Sequence edits in a minibinder against a bacterial tRNA methyltransferase

Target, bacterial tRNA (guanine-N(1)-)-methyltransferase: MRFHIVTIFPDMFQSYFAESIISRAIENTIIEINTYALREYTEDKHRRVDGKPYGGGPGMVMWVDPLIRCVSAIHKKISKRKEVKKLVVMFSPGGEMFTNGIAKKVVTGRTAYTDIILICGRYEGIDARVKKILKAREWSIGPYVLTGGELPAMVCIDAITRQIKGVLHDENSLEETRVASHEMYARPEVYEYAGKKYRVPKVLLSGNHKLIEEYRTKKENNIGKK

Starting binder, 79 residues: SSDADRDALLEAAALHVGSQAPRSRRRARRLLRRVDPRSPRVRPFGPGIERLKRVLAPDQPPGVSMAVYILLRRLRRAR

Modelled complex:
């Protein structure tokens, strides 16, 4: 899987993707992550990528031409490889909700892609023609407005990378079918705070695998009540 | 020398991460050509060297490889 991130802030991705499991996936060549500084793709003398919106309004809008030039350069690079399947993604609160199901579909079987281009918006948005010209999908990581698409891009890359075979140390630790949180406990058995004792449930200390699974199943069914 | 190979590799990786200007890319390519990948101080970084060669190719668009950023971090720690 190859990720191509179009952004005005390429440095935002460096520390996050240089750590832990993702860094290892990059070093083991399981994934590839490239950042493309959008300002390198503008023809503007002052290296601008945005301007005032037609029809008025506050703030700036990212121009169509720099984005099309950047994605076209990426497409040209990608087309030199055989058996390429490309996905172009933009982010908005109103987009399709990104899920583990979507993350799995983009790396698995007939719905798998080889390359994902992630367009990170800034300002008051992206010129509306970009989505149409590039046939981009819009994804959402939730019903809230962010300052830009860089955090959503990091979320999606992280979640997609976890679905790729060989990324997690133990495939049995992939919990895509268990979306509910679990009440997890580690040492100590008893933790004291402000004169009160907080104990690990006795069933989890029993060593009885059947009772433990029954306990966890019951807690999963109750998570949505609060 | 092995130290010279390591220093050239570090400078080439730093140029790639720090600038996508044509001059910087050309300089990084020249430095990388002089690196012996079998040299003891650079041999552990083989995969990163191969990535850096690919992204510095003259027909590649401006862009930064995260694999090269990781290479740069490893080289700085190995001083």
């Amino acid at each position: 899987m190859r990720f191509h991130i179009v952004t005005i802030f390429p440095d935002m991705f460096q520390s996050y993707f240089a750590e832990s499991i993702i860094s290892r996936a990059i070093e083991n060549t399981i994934i590839e992550i490239n950042t493309y500084a959008l300002r390198e793709y503008t023809e503007d003398k002052h290296r601008r990528v945005d301007g005032k919106p037609y029809g008025g309004g506050p703030g700036m809008v990212m121009w169509v031409d720099p984005l099309i030039r950047c994605v076209s350069a990426i497409h040209k690079k990608i087309s030199k490889r055989k058996e390429v399947k490309k996905l172009v993604v933009m982010f908005s609160p109103g987009g399709e909700m990104f899920t583990n199901g979507i993350a799995k579909k983009v790396v698995t079987g007939r719905t798998a892609y080889t390359d994902i281009i992630l367009i990170c918006g800034r300002y008051e948005g992206i010129d509306a023609r970009v989505k149409k010209i590039l046939k981009a999908r819009e994804w959402s990581i939730g019903p809230y407005v962010l300052t830009g698409g860089e955090l959503p891009a990091m979320v999606c890359i992280d979640a997609i990378t976890r679905q790729i075979k060989g990324v997690l140390h133990d495939e049995n630790s992939l919990e895509e079918t268990r979306v509910a949180s679990h009440e997890m406990y580690a040492r100590p058995e008893v933790y004291e705070y402000a004169g009160k004792k907080y104990r690990v449930p006795k069933v989890l200390l029993s060593g009885n695998h059947k009772l433990i699974e029954e306990y966890r199943t019951k807690k999963e069914n109750n998570i949505g009540k609060k | 020398s092995s130290d010279a190979d390591r220093d050239a590799l570090l400078e080439a990786a730093a140029l790639h991460v720090g600038s996508q200007a044509p001059r910087s890319r050309r300089r990084a390519r020249r430095l990388l050509r002089r690196v012996d990948p079998r040299s003891p101080r650079v041999r552990p970084f083989g995969p990163g060297i191969e990535r850096l060669k690919r992204v510095l190719a003259p027909d590649q668009p401006p862009g930064v490889s995260m694999a090269v950023y990781i290479l740069l971090r490893r080289l700085r720690r190995a001083r």

The site comprised a target strand around Ile33 and Thr35, a helical surface running from Gln14 to Glu27, and a patch formed by Tyr41, Ala73 and Lys77. The binder's loop at positions 59 to 64 reached across that patch, its Val64 and Met66 made backbone hydrogen bonds to the strand, and its fourth helix covered the helical surface. None of these binders was made or assayed, and all structures and outcomes were computed. Each variant was built on the running best, initially the starting design, and every edit was to the binder.

The variant combining L32A, V64T and Y69K was strongly disfavored by the calculation. In the starting binder, Tyr69 had rested against target Gln14 and Ala18, Val64 had bonded to the backbone of target Thr35, and Leu32 had made no lasting contact. The variant could not be placed reliably on the target, so contacts could not explain the loss.

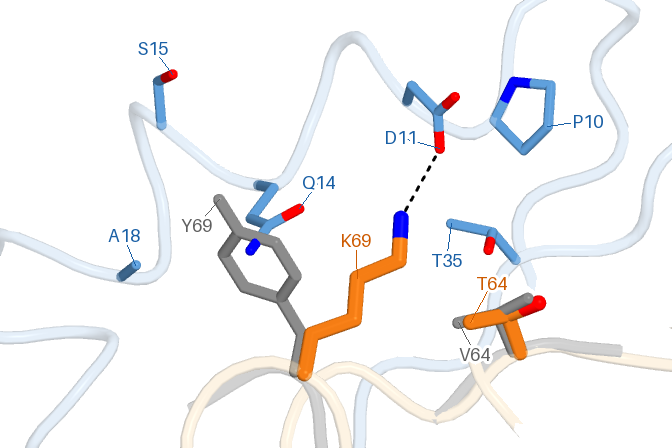
Y69K and V64T, with old side chains in gray, new ones in orange, and target residues including Gln14, Ala18 and Thr35 in blue. Each close-up shows one of several predicted models, with close polar atoms joined by dashes; only those that persist from model to model count as bonds in the text.

P62V, A67I and R73S together were predicted to weaken binding. Binder Val62 kept the hydrogen bond to target Tyr41 but lost proline's packing there, and the short Ser73 gave up both a salt bridge to target Glu19 and contact with Ala18. These losses may have outweighed the closer fit of binder Ile67 against target Ile26.

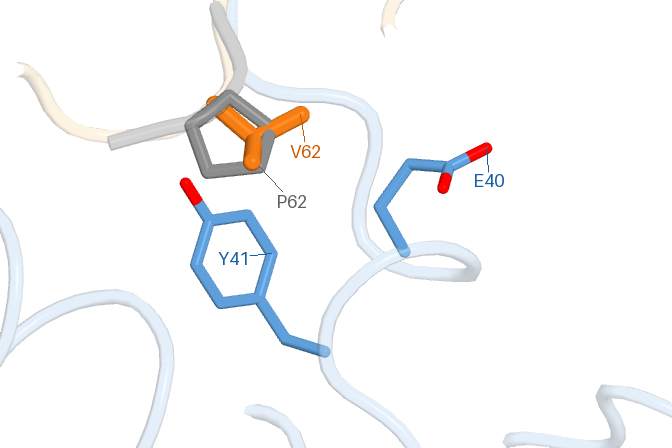
P62V beside target Glu40 and Tyr41.

A variant with P62Q, V64F and M66I was predicted to weaken binding greatly. Binder Phe64 added contact with target Gln14 and Thr35, and Ile66 reached target Phe13, Phe17 and Ile26, with the strand hydrogen bonds intact. Binder Gln62, however, no longer lay against target Tyr41. Losing proline's packing and rigidity may have mattered, but the contacts did not account for so large a decline.

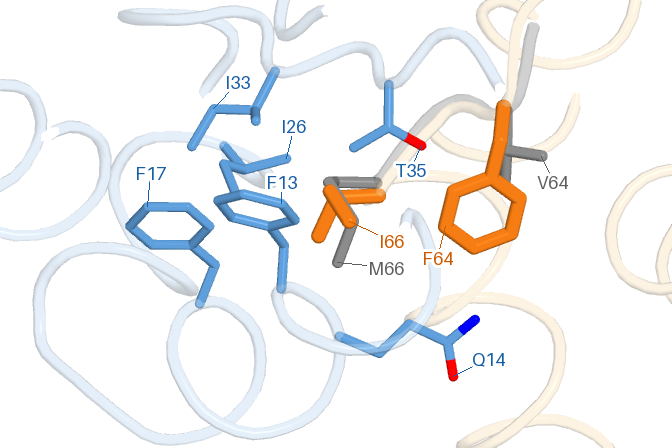
M66I and V64F with target Phe13, Gln14, Phe17, Ile26, Ile33 and Thr35.

P61F, Y69S and R73N were heavily disfavored as a set, and no dependable bound arrangement emerged. Binder Pro61 had sat against target Ala73 and Lys77, while Tyr69 and Arg73 had both covered target Ala18. Changing the loop while shortening two helix side chains plausibly disturbed both ends of the interface.

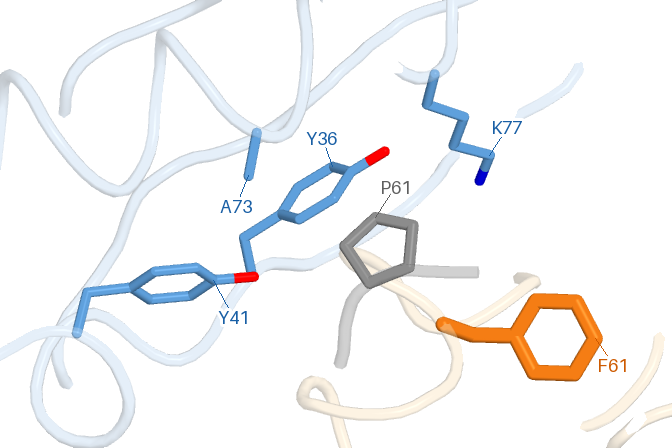
P61F among target Tyr36, Tyr41, Ala73 and Lys77.

The combination of R30E, Q60D and V64T was predicted to strengthen binding and became the running best. Binder Asp60 retained glutamine's contact with target Lys77 and added a salt bridge, a plausible source of the gain. Thr64 kept the backbone bond to target Thr35, and Glu30 made no steady contact. Elsewhere, binder Met66 reached target Phe17 and binder Arg77 paired with target Glu19. No single edit could be credited.

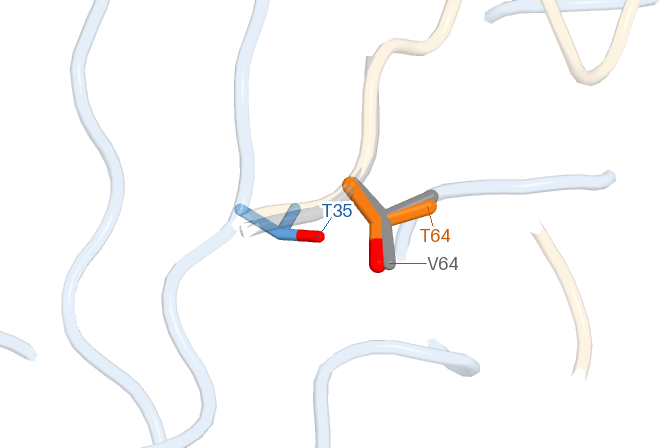
V64T next to target Thr35.

Adding L10V, K53R and Y69K was strongly disfavored by the calculation. Binder Lys69 formed a salt bridge with target Asp11 and stayed against Gln14, but neither it nor binder Arg73 now covered target Ala18. Positions 10 and 53 had no stable target contact before or after, so any effect of theirs was presumably indirect. The contacts left the cause unresolved.

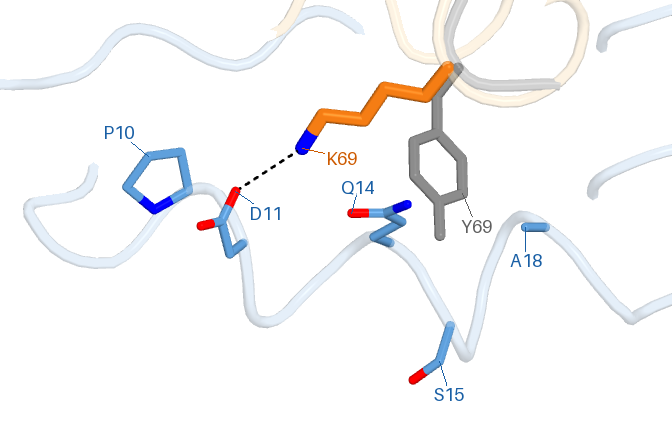
Y69K with target Pro10, Asp11, Gln14, Ser15 and Ala18.

R51I with D59L was predicted to weaken binding sharply, and the binder's position became uncertain. Its Arg51 had formed a salt bridge with target Glu32, whereas Asp59 had only grazed target Lys80. Both edits exchanged a charge for a hydrophobic side chain, but without a credible complex their structural effects could not be traced.

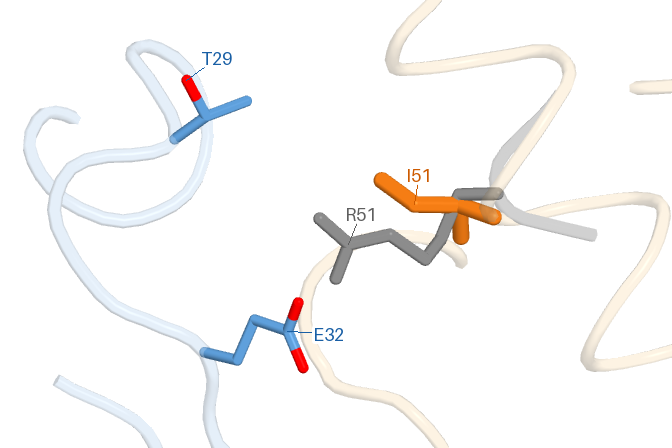
R51I near target Thr29 and Glu32.

The loop edits D59E, D60S and P61A were disfavored. Binder Ser60 lost the salt bridge to target Lys77, and Ala61 stayed against target Ala73 and Lys77 but no longer reached Tyr41. Position 59 remained marginal. New hydrogen bonds from binder Gln20 to the target backbone apparently did not offset these losses and that of the pairing between binder Arg77 and target Glu19.

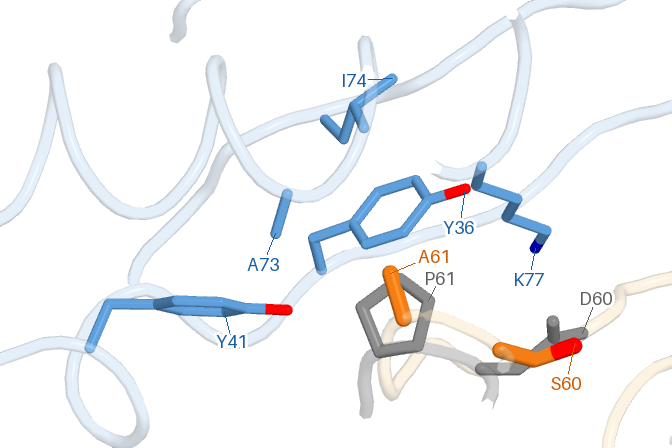
P61A and D60S with target residues including Tyr41, Ala73 and Lys77.

With M66T and R73T, binding was predicted to weaken. Binder Thr66 made new hydrogen bonds to target Gln14 and Ile33 but lost methionine's packing against Phe13, Gln14 and Ile33. This largely hydrophobic pocket probably suits a long, flexible side chain better. Binder Thr73 also lost touch with target Ala18 and Glu19, so either edit could have contributed.

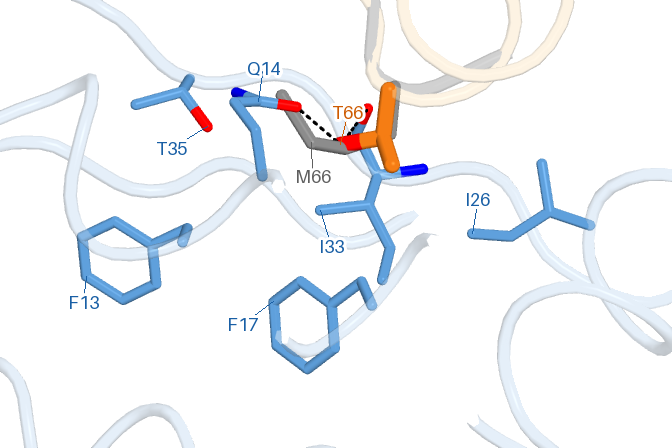
M66T amid target residues including Phe13, Gln14, Phe17, Ile26 and Ile33.

The variant carrying P61Y, G63N and A67I was disfavored by the calculation. Binder Tyr61 and Asn63 hydrogen bonded to target Lys76 and Lys77, respectively, and Ile67 met target Ile26, although position 61 lost target Tyr41. Proline restricts a backbone and glycine allows unusual turns, so the original pair may have supported a loop shape worth more than the added bonds.

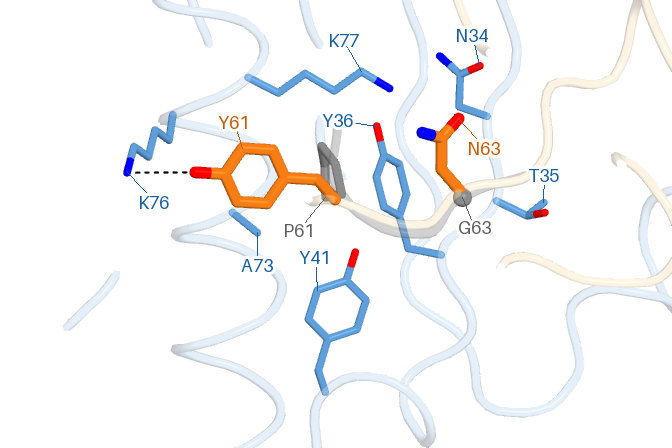
P61Y and G63N with target residues including Tyr36, Tyr41, Lys76 and Lys77.

R51K, Y69F and I70V were together predicted to weaken binding. Binder Lys51 preserved the salt bridge to target Glu32, with less packing, and Phe69 kept tyrosine's contacts. The smaller Val70 no longer reached target Ser23 or Ile26. Binder Met66 also lost target Phe17, and Arg74 lost its salt bridge to target Glu27, suggesting a less snugly seated helix.

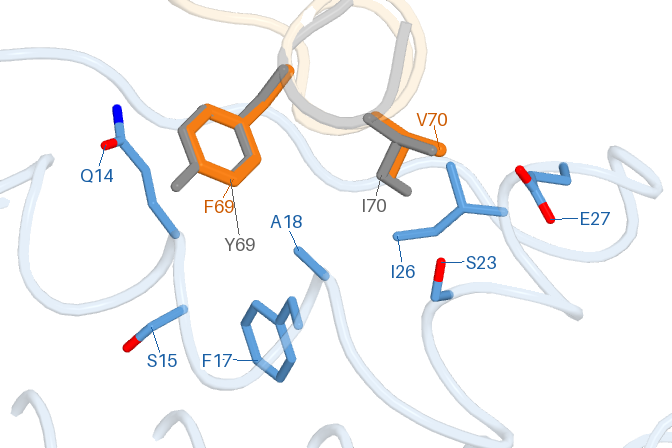
I70V and Y69F facing target residues including Gln14, Ala18, Ser23, Ile26 and Glu27.

R51E, Y69E and R74F were strongly disfavored. Binder Glu51 put a negative charge beside target Glu32, Glu69 lost contact with target Ala18, and Phe74 touched target Glu27 without replacing the salt bridge. Binder Arg54 also came close to target Lys77. Poorer charge matching was a likely explanation.

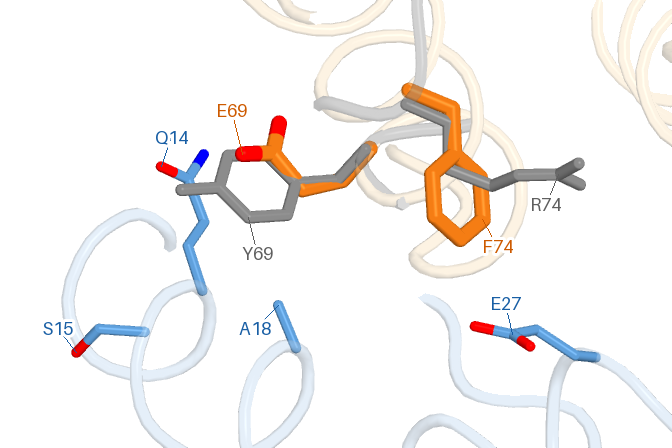
Y69E and R74F with target Gln14, Ser15, Ala18 and Glu27.

Introducing P61F, T64H and R74N was predicted to weaken binding. Binder Phe61 exchanged target Tyr41 and Ala73 for Asn34, and neighboring Pro62 also lost its packing with Tyr41. His64 preserved the backbone bond to target Thr35, while Asn74 reduced the salt bridge with target Glu27 to a hydrogen bond. Either the altered loop contacts or the missing charge could have been responsible.

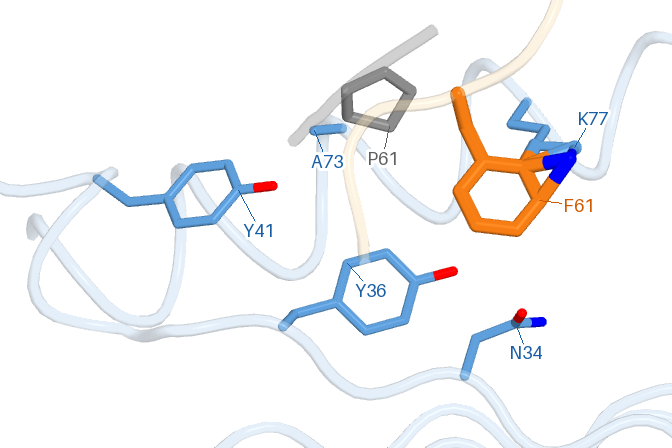
P61F with target Asn34, Tyr36, Tyr41, Ala73 and Lys77.

H16Y with Y69K was favored by the calculation, and both edits were carried forward. Binder Lys69 gave up target Ala18 but stayed against Gln14, formed a salt bridge with Asp11, and hydrogen bonded to Thr35 and the Pro10 backbone. Contact with target Lys77 shifted toward binder Pro62. Tyr16, like the histidine before it, had no steady target contact.

Y69K had also appeared in two strongly disfavored variants, one built on this same parent, where it reached Asp11 without the two hydrogen bonds. Lysine may therefore pay off only when its amino group is well surrounded by polar partners, with the accompanying edits influencing that fit or contributing in their own right.

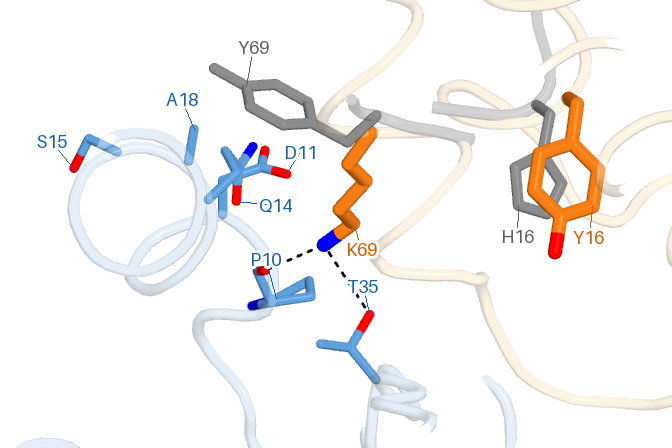
Y69K and H16Y with target residues including Pro10, Asp11, Gln14 and Thr35.

R51D, T64V and M66I were predicted to weaken binding severely, leaving no trustworthy model of the complex. Aspartate at binder position 51 might have been repelled by target Glu32, arginine's former partner. Branched isoleucine might also have been a poor substitute for binder Met66, since both variants containing it fared badly, though neither isolated it.

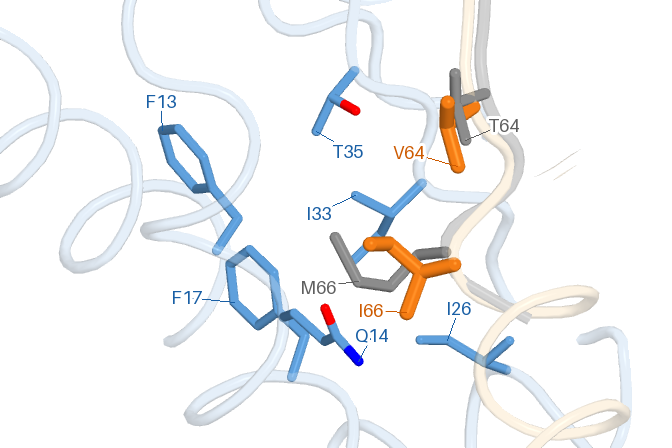
M66I and T64V with target residues including Phe13, Phe17, Ile33 and Thr35.

E50A, R51S and R73M were predicted to strengthen binding, giving a new running best. Binder Met73 lay along target Gln14 and Ser15, where arginine had touched Ser15 and paired with Glu19. Ser51 lost the salt bridge to target Glu32, and position 50 remained out of contact. Binder Pro47 and Pro61 gained contact with target Glu27 and Lys77, respectively, while Met66 lost target Ile26. Both salt bridges were thus dispensable here, perhaps because the new packing compensated.

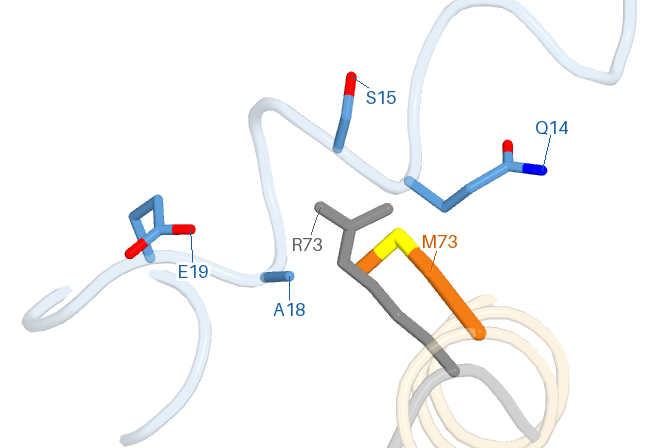
R73M beside target Gln14, Ser15, Ala18 and Glu19.

The variant with T64E, K69R and M73Q was strongly disfavored by the calculation. Binder Arg69 kept the salt bridge to target Asp11 and bonded to Gln14, but lost the hydrogen bonds to Pro10 and Thr35. Gln73 traded methionine's packing for a hydrogen bond to target Glu19, and Glu64 kept its backbone bond. Arginine's broad tip may have fitted poorly where lysine's compact one had sat, although the other edits could have shared the cost.

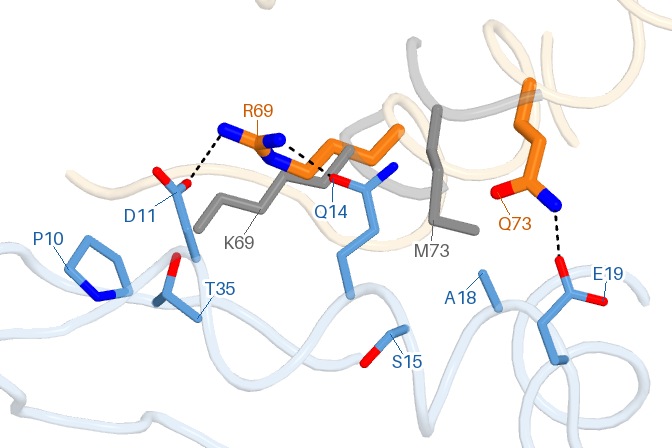
K69R and M73Q with target residues including Pro10, Asp11, Gln14, Glu19 and Thr35.

The overall best design carried H16Y, R30E, E50A, R51S, Q60D, V64T, Y69K and R73M. The calculation favored it far above the starting binder and modelled its interface with confidence.

Final binder: SSDADRDALLEAAALYVGSQAPRSRRRARELLRRVDPRSPRVRPFGPGIASLKRVLAPDDPPGTSMAVKILLMRLRRAR

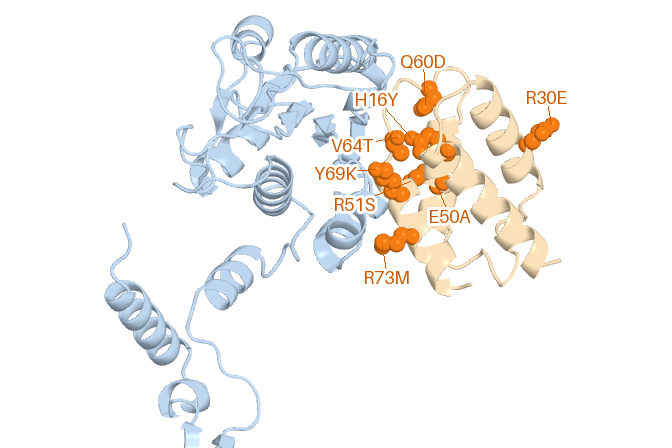
The whole final complex, with the target in pale blue, the binder in pale orange, and side chains that differ from the start as orange spheres.

Overall, the predictions favored a binder whose backbone at positions 64 and 66 bonded to target Thr35 and Ile33, with the fourth helix supplying much of the side-chain contact. On that helix they favored flexible, hydrophobic Met66 against target Phe13, Phe17 and Ile33, the bulk of Ile70 over target Phe17 and Ala18, and positively charged Arg74 beside target Glu27. The preferred combination also had Met73 along target Gln14 and Ser15, and Lys69 engaging target Pro10 and Thr35 as well as Asp11. In the binder loop it retained Pro61, Pro62 and Gly63, flanked by acidic Asp60 and small Thr64, with the prolines against target Lys77.

The predictions went against variants that replaced those prolines, put an acid at binder position 51 near target Glu32, removed the charge at 74, or placed small polar side chains at 66 or 73. Extra contacts alone did not ensure a predicted gain. Because every variant combined edits, these preferences apply most safely to the combinations in which they appeared.